How does a nanobody grip a surface where greasy and polar side chains sit shoulder to shoulder? That was the problem posed by a stress-response A/B barrel domain-containing protein from Actinomycetes. Its site spanned helices and strands, mixing aromatic and aliphatic groups that favor burial with polar groups that need a partner once water is pushed aside.

The target sequence: MITHTMLVSFADPIPDEELERFVSDIENAMADTGVVRRFHAQRHIAVDGEQAIPAFIATAVLQFEVSSEADLATLFAAPGASPVIHTWQARRPYRVAWVNHETSA

The starting nanobody (VHH): QVQLQESGGGLVQPGGSLRLSCAASGFTVSDYDMSWVRQAPGEGREWVSSINVISGRTYYADSVKGRFTIARDNVKNTLYLLMDSLKSDDTAVYYCARSDYYDGEILSWGQGTQVTVSS

Predicted starting complex, target first:
């Protein structure tokens, strides 16, 4: 089992309702590939003064579990993702850090 | 030096057609996801259309699907937006955008070209 983990950082503050829409749109686009076994998303929990830390501080984490490297390649080729990604980038610019790793038991 | 220059905008009647061009320099259009994004007065930015760098697949916002066509000319290093059956709701400044392959981050924009659809 392999997990694709993505950390998303919006350039400007995003209302909770809009963040939920973003997460739902990404989940749906990835689920349409047929290879996603589990999906997890969690919001960032802020720490006082964090804005002074010179680091990538994510708004949310999204995780997609897939069964194999072949399924991982299918996930990365998701044709439904491109319009969702471009819609959101135009509306609310964001950056991503990501990693593919073995899923913890 | 990366540059994007839009042209081809103008005033057109409802039902009319326009072709927008985006001349690119300092990079190769076939190396990036290329997009058209528009902004109407007092509105946020709205993604219109994209062409994927790897597959060459084209994507359209629901509001323009069936009426607009994105194309690229790799020899001229130019992106196009062919707009048919124009409506007043299409009135906006249209921007050409160069995007990162993976996350769609907009790396550079053109200055925009005004399209006005008015009777």

All structures and binding outcomes here came from prediction, and none was measured. Residues are numbered sequentially along each chain, not by an antibody scheme.

At the start, the binder's framework residues V37, R45 and W47, together with D33 of CDR1 and S50 and Y59 of CDR2, lay against the target's helical stretch from P79 to A90. In CDR3, Y102 and D103 reached the target's strands. Each step was compared with the baseline, meaning the best design up to that point.

## Step 1: D103T

With D103T in CDR3, predicted affinity was far higher, and the variant became the baseline. Threonine did what aspartate had done, resting against target V96 and hydrogen bonding through its backbone to target Q89, while binder Y102 lost touch with V96. These contacts did not explain the gain, though removing a negative charge from beside a hydrophobic residue may have made burial less costly.

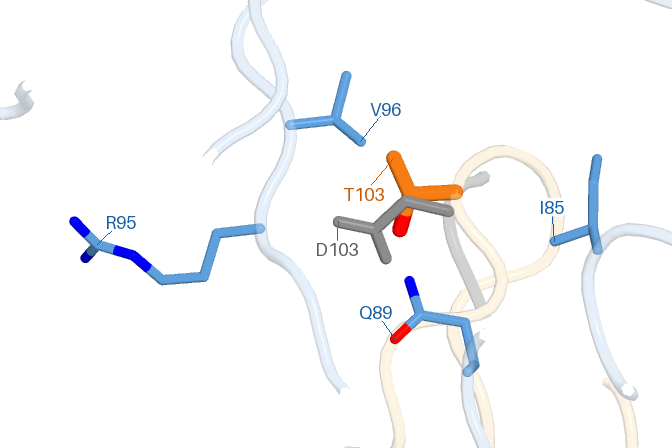
D103T beside target I85, Q89, R95 and V96, with the old side chain in gray, the new one in orange and target residues in blue. Throughout, dashed lines are the polar contacts of just the one model drawn; a bond that most other predictions lack is treated as absent in the text.

## Step 2: S35T+T103M

S35T+T103M improved the modelled interface, and both mutations were carried forward. In CDR1, T35 settled against target H86, which serine had only grazed. M103 extended beyond V96 to the target's M6, I85 and Y94, kept the backbone hydrogen bond to Q89 and added one to Y94. Binder Y102 also regained V96. A long, flexible, nonpolar side chain plausibly suited this hydrophobic cluster, although the step could not divide the credit between the mutations.

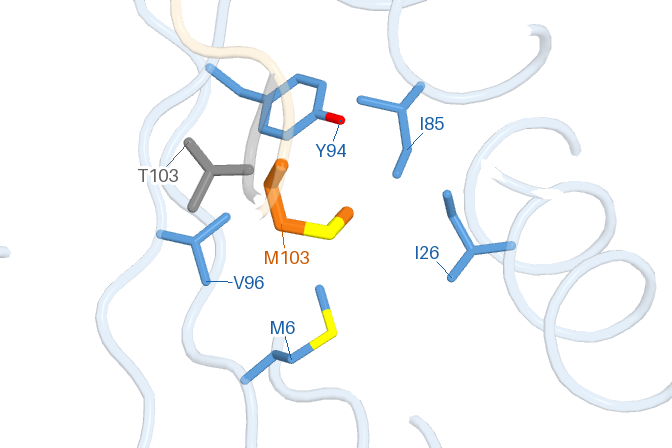
T103M among target M6, I26, I85, Y94 and V96.

## Step 3: Y102I

The modelled interface deteriorated sharply with Y102I, so the baseline stood. This CDR3 tyrosine had hydrogen bonded to target H4 and lain against H4, F76, V96 and W98. Isoleucine reached only F76, probably because it lacked both the broad ring and the hydroxyl. Elsewhere, binder D33 and T35 let go of target H86, and new contacts from binder S50 and M103 did not compensate.

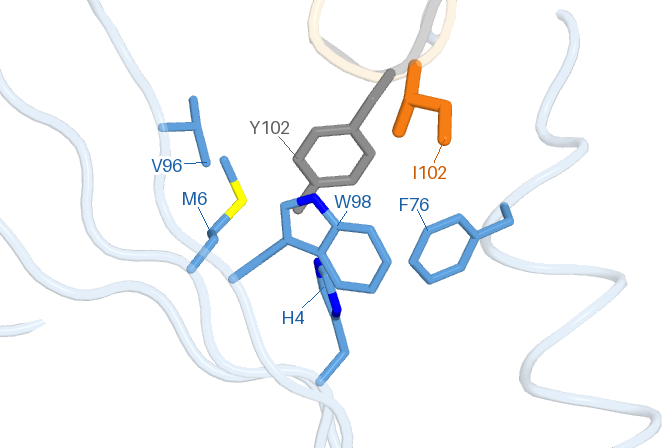
Y102I with target H4, M6, F76, V96 and W98.

## Step 4: I106E

I106E, further along CDR3, gave far lower predicted affinity and was dropped. Isoleucine had leaned on target Q89. The variant could not be placed reliably on the target, leaving no new contacts to read. One possibility is that a carboxylate was poorly tolerated where a nonpolar side chain had covered the helix.

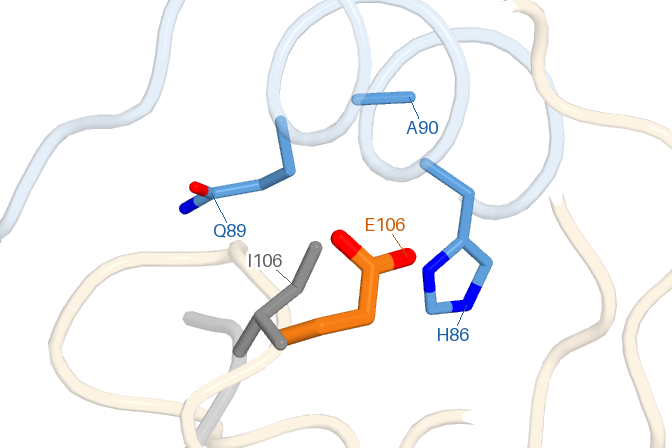
I106E laid onto the earlier design's pose, near target H86, Q89 and A90.

## Step 5: S50T+Y101F

Predicted affinity was about the same after S50T+Y101F, and neither mutation was kept. In CDR2, threonine touched target H86 as serine had. In CDR3, removing the hydroxyl of Y101 cost a hydrogen bond to the backbone of target F76, and phenylalanine found no lasting partner. Binder D33 and T35 also lost H86. Either these contacts mattered little or the mutations offset each other.

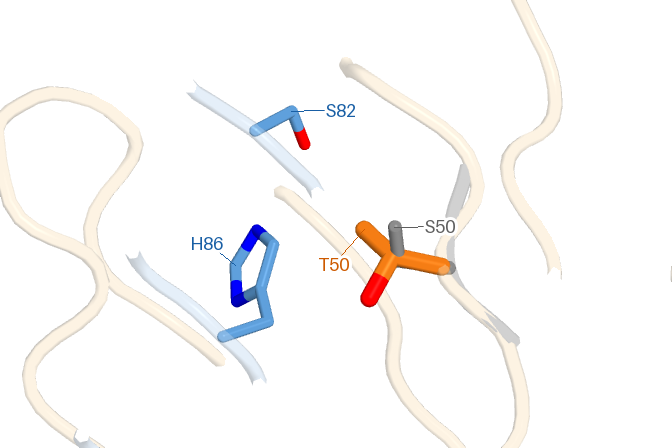
S50T next to target S82 and H86.

## Step 6: G104Q

G104Q caused a large deterioration of the modelled interface, and glycine stayed. This CDR3 position had only brushed target I85, H86 and Q89. Glutamine pressed against I85 and H86, while the binder's D33 and T35 lost H86 and its S50 gained a hydrogen bond there. The added side chain may have crowded the helix, or the loop may have needed glycine's backbone freedom.

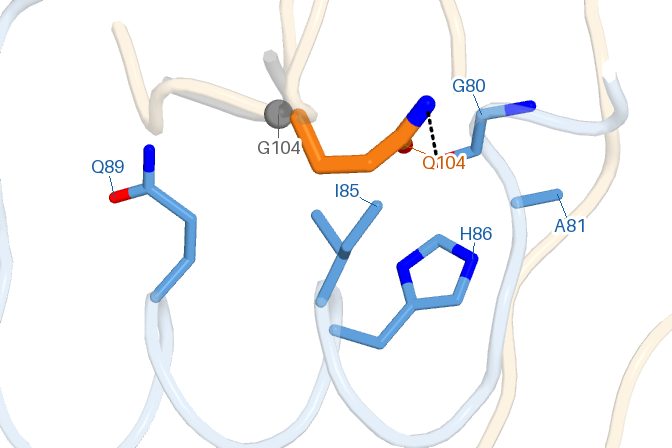
G104Q facing target G80, A81, I85, H86 and Q89.

## Step 7: E105L

With E105L in CDR3, predicted affinity was much lower, and the baseline held. Glutamate had both lain along target R95 and formed a salt bridge with it. Leucine preserved the packing but could not pair with the charge, which suggests that electrostatics made glutamate valuable here.

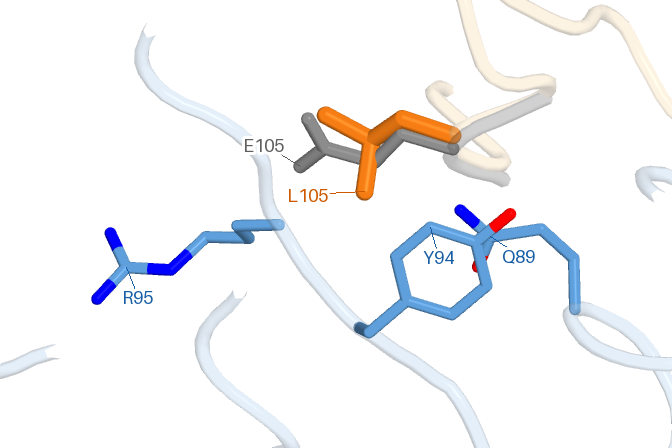
E105L alongside target Q89, Y94 and R95.

## Step 8: I106L

I106L lowered predicted affinity and was set aside. Leucine only skimmed target Q89, where isoleucine had made firm contact, and binder D33 and T35 came away from target H86. The two side chains are isomers, so shape was the likely issue: branching next to the backbone may have held isoleucine against the helix.

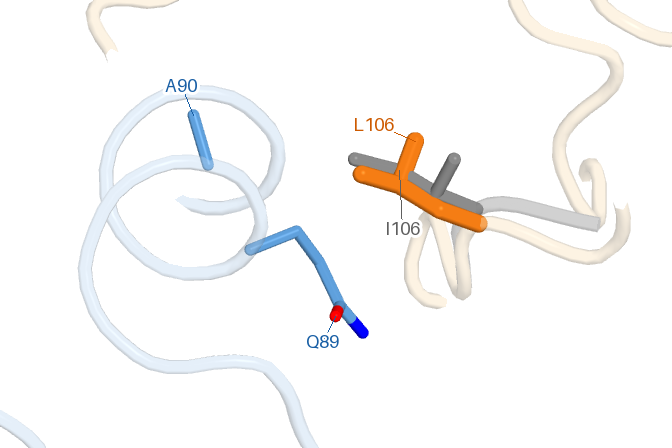
I106L near target Q89 and A90.

## Step 9: Y102L

Under Y102L the modelled interface deteriorated greatly, and tyrosine was retained. Leucine kept target W98 but gave up H4, F76 and V96. Binder M103 picked up W98, while hydrogen bonds from binder D33 and Y59 to the helical stretch disappeared. Hydrophobicity alone seemed a poor substitute for a flat ring with a polar tip.

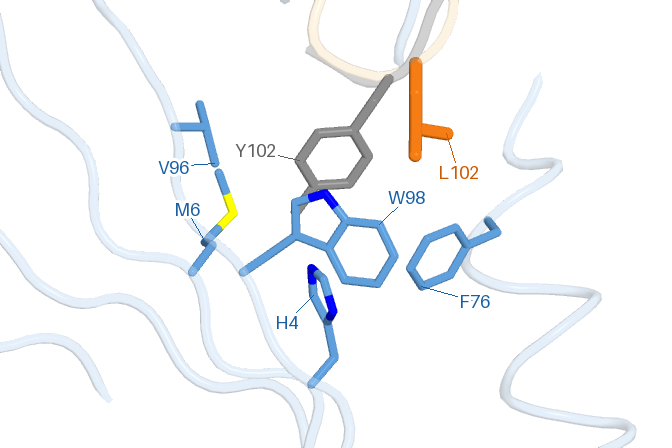
Y102L among target H4, M6, F76, V96 and W98.

## Step 10: Y102N

Y102N left predicted affinity far lower, so the baseline did not change. Asparagine made only glancing contact with target W98 and did not reproduce tyrosine's hydrogen bond to target H4. Binder M103 again gained W98, and binder D33 and T35 lost target H86. Although an amide can form hydrogen bonds, this one was probably too short to span the patch.

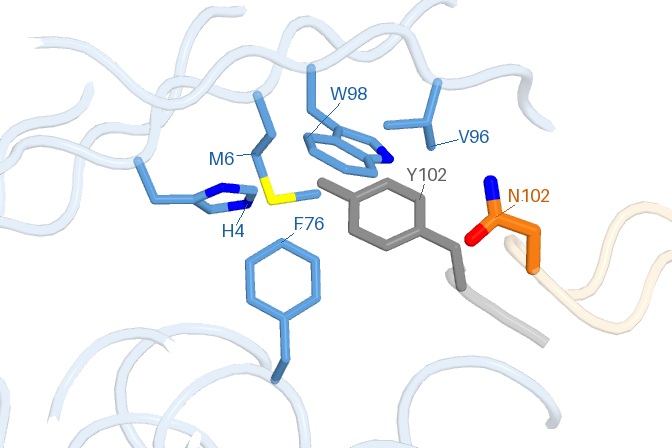
Y102N with target H4, M6, F76, V96 and W98 around it.

## Step 11: S99N

The modelled interface improved with S99N, which joined the baseline. At the start of CDR3, serine had scarcely reached target H86, whereas the larger asparagine sat against it. Hydrogen bonds also appeared in CDR2, from binder S50 to target H86 and from binder N52 to target S82. Filling a small gap with a polar group may have seated the neighboring loop more snugly on the helix.

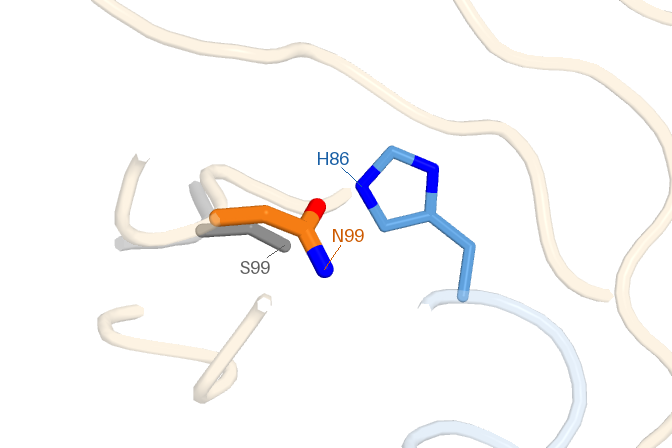
S99N beside target H86.

## Step 12: M103I+E105D

For M103I+E105D, predicted affinity was far lower, and the pair was discarded. In the baseline, M103 had nestled among target M6, I85, Y94 and V96, and E105 had rested on target R95. The variant yielded no trustworthy binding pose. Both replacements were shorter, so lost reach is a reasonable guess, but neither could be blamed individually.

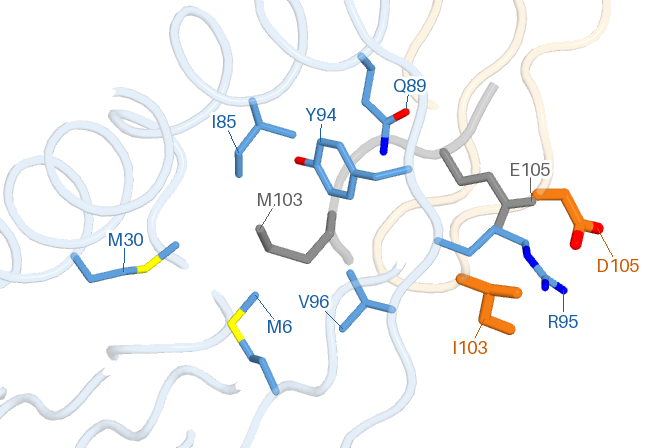
M103I+E105D laid onto the earlier design's pose, with target M6, M30, I85, Q89, Y94, R95 and V96.

## Step 13: N99S+M103D

N99S+M103D restored two starting residues, and the modelled interface deteriorated severely, leaving the baseline in place. Serine again hardly met target H86. Aspartate retained the backbone hydrogen bonds to target Q89 and Y94, but of methionine's packing partners only V96 remained. Binder S50 lost its bond to H86, and binder I106 slipped off Q89. Given the earlier steps, both mutations probably contributed, and the surviving backbone bonds were not enough.

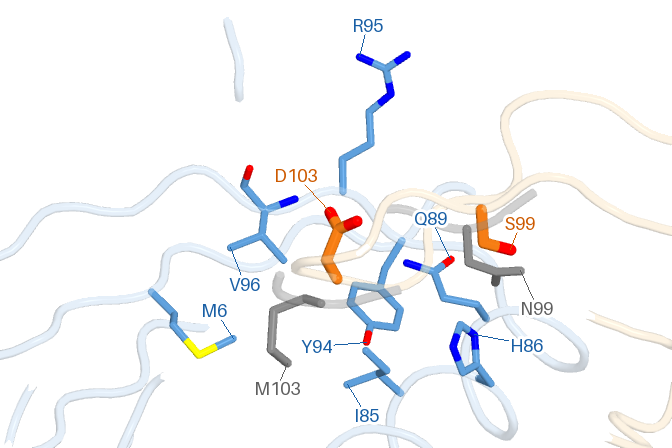
N99S+M103D with target M6, I85, H86, Q89, Y94, R95 and V96.

## Step 14: D100R

D100R left predicted affinity essentially unchanged and was not adopted. Neither aspartate nor arginine made a persistent target contact from this CDR3 position, which may be why reversing the charge was tolerated. Hydrogen bonds from binder D33 and N52 vanished, as did the packing of binder N99 against target H86, without an evident penalty.

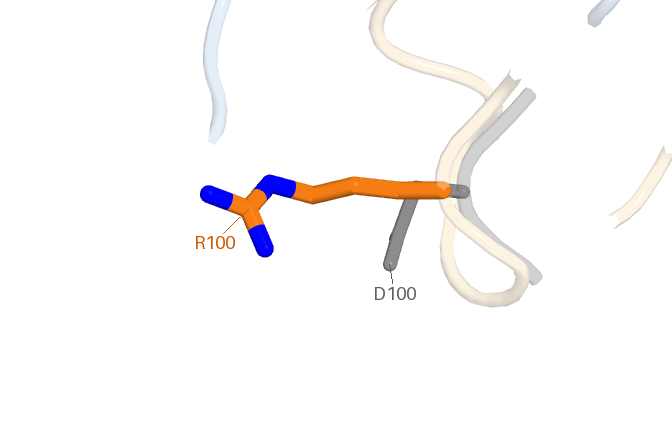
D100R, with no target residue close enough to be drawn.

## Step 15: Y102N

On the baseline that now carried N99, Y102N gave lower predicted affinity and was rejected. Tyrosine's hydrogen bond and broad packing again shrank to a faint touch on target W98. Binder M103 gained W98 but lost target M6 and I85. The drop was smaller than in step 10, perhaps because the binder's contacts with target H86 survived this time.

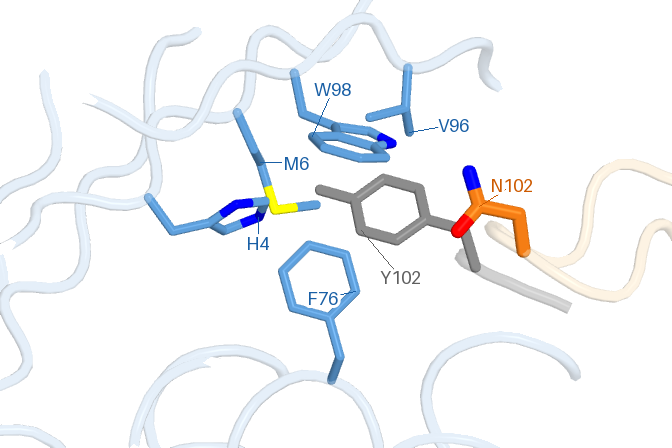
Y102N near target H4, M6, F76, V96 and W98.

## Step 16: Y101F+Y102V

A steep deterioration of the modelled interface followed Y101F+Y102V, and both tyrosines stayed. F101 lacked the hydrogen bond to the backbone of target F76, while V102 touched target F76 and W98 but missed H4 and V96. Binder M103 traded target M6 and I85 for F76 and W98 and lost its backbone bond to Q89, though binder E105 gained a bond to the V96 backbone. Y102V was not tested alone, but it was the likelier cause, since Y101F had been part of a neutral pair in step 5.

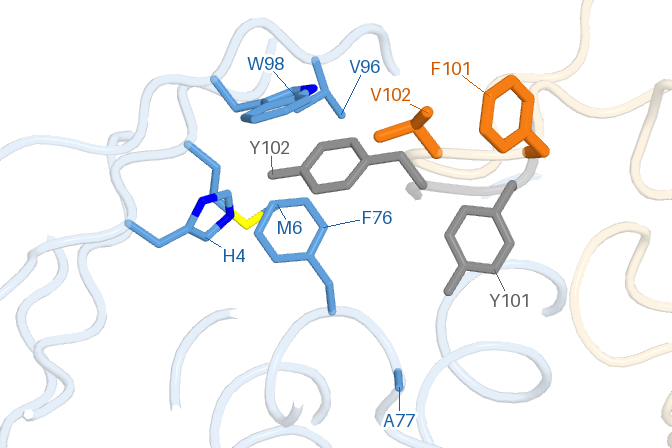
Y101F+Y102V with target H4, M6, F76, A77, V96 and W98.

## Step 17: I54K

The modelled interface held roughly steady with I54K in CDR2, and the baseline was kept. Neither side chain engaged the target consistently, so the new charge could presumably stay in water. Binder D33 lost its hydrogen bond to target H86, again at no clear cost.

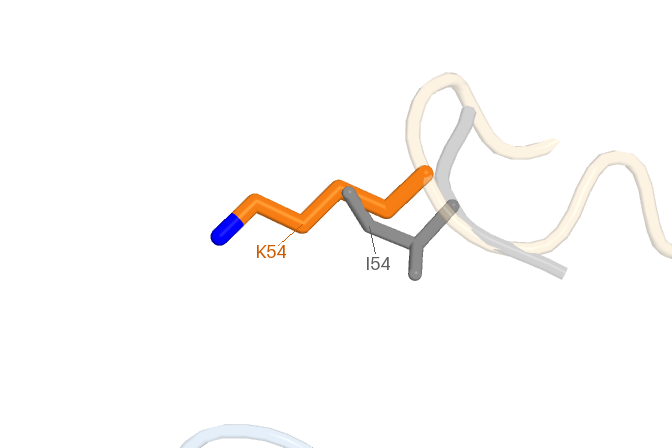
I54K, with no target residue near enough to appear.

## Step 18: M103L

Predicted affinity was much lower with M103L, so methionine remained. Leucine kept target V96 and the backbone hydrogen bond to target Q89, but lost M6, I85 and all contact with Y94. Binder Y102 also parted from V96. Since both side chains are nonpolar and similar in size, this single mutation pointed to methionine's unbranched reach as the useful property.

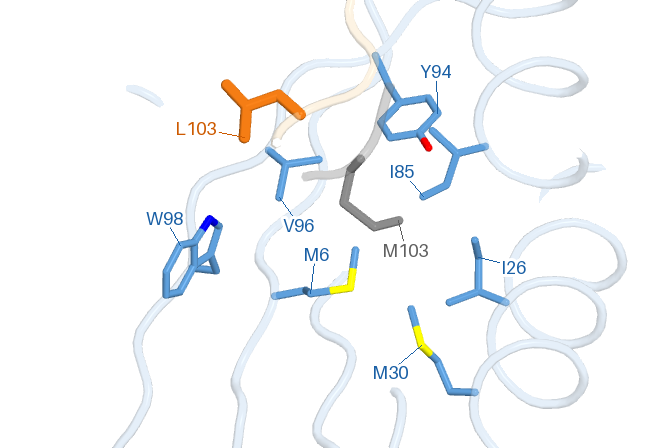
M103L among target M6, I26, M30, I85, Y94, V96 and W98.

## The design and its target

The best design overall was the baseline from step 11: QVQLQESGGGLVQPGGSLRLSCAASGFTVSDYDMTWVRQAPGEGREWVSSINVISGRTYYADSVKGRFTIARDNVKNTLYLLMDSLKSDDTAVYYCARNDYYMGEILSWGQGTQVTVSS

It differed from the start by S35T+S99N+D103M. Its predicted affinity was far higher, and its interface was modelled with confidence.

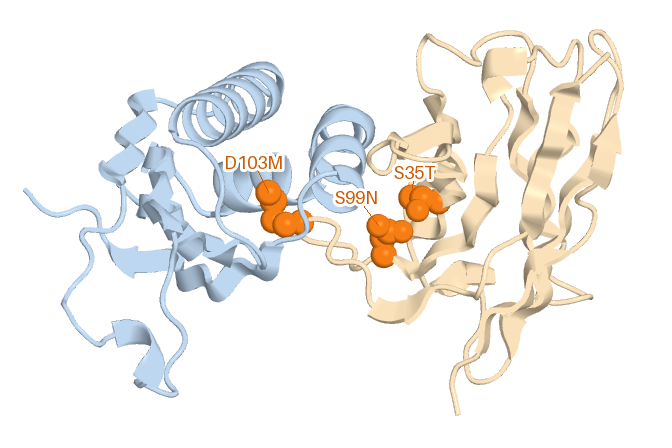
The whole final complex, with the target in pale blue, the binder in pale orange and the side chains that differ from the start as orange spheres.

The predictions favored a binder whose CDR3 fitted the target's strands closely. Position 102 did best with tyrosine, its ring spread across target F76, V96 and W98 and a hydrogen bond reaching H4. Position 103 did best with methionine, extending among target M6, I85, Y94 and V96. Beside them, the models preferred glycine at 104, glutamate at 105 facing target R95, and isoleucine at 106 against target Q89.

Along the helix, they favored compact polar residues around target H86. Binder N99 helped in its own right, whereas T35 was never tested alone and the hydrogen bond from D33 appeared dispensable. Binder V37, R45, W47 and Y59 covered more of this stretch but were never varied. Positions 54 and 100, which had no stable target contact, each accepted a positive charge without benefit.

The changes to avoid, by these predictions, were smaller nonaromatic residues at 102, charged or branched residues at 103, added bulk at 104, loss of the charge at 105 and an acid at 106. Even leucine in place of M103 or I106 lowered predicted affinity, so this target appeared to care about a side chain's shape as well as its greasiness.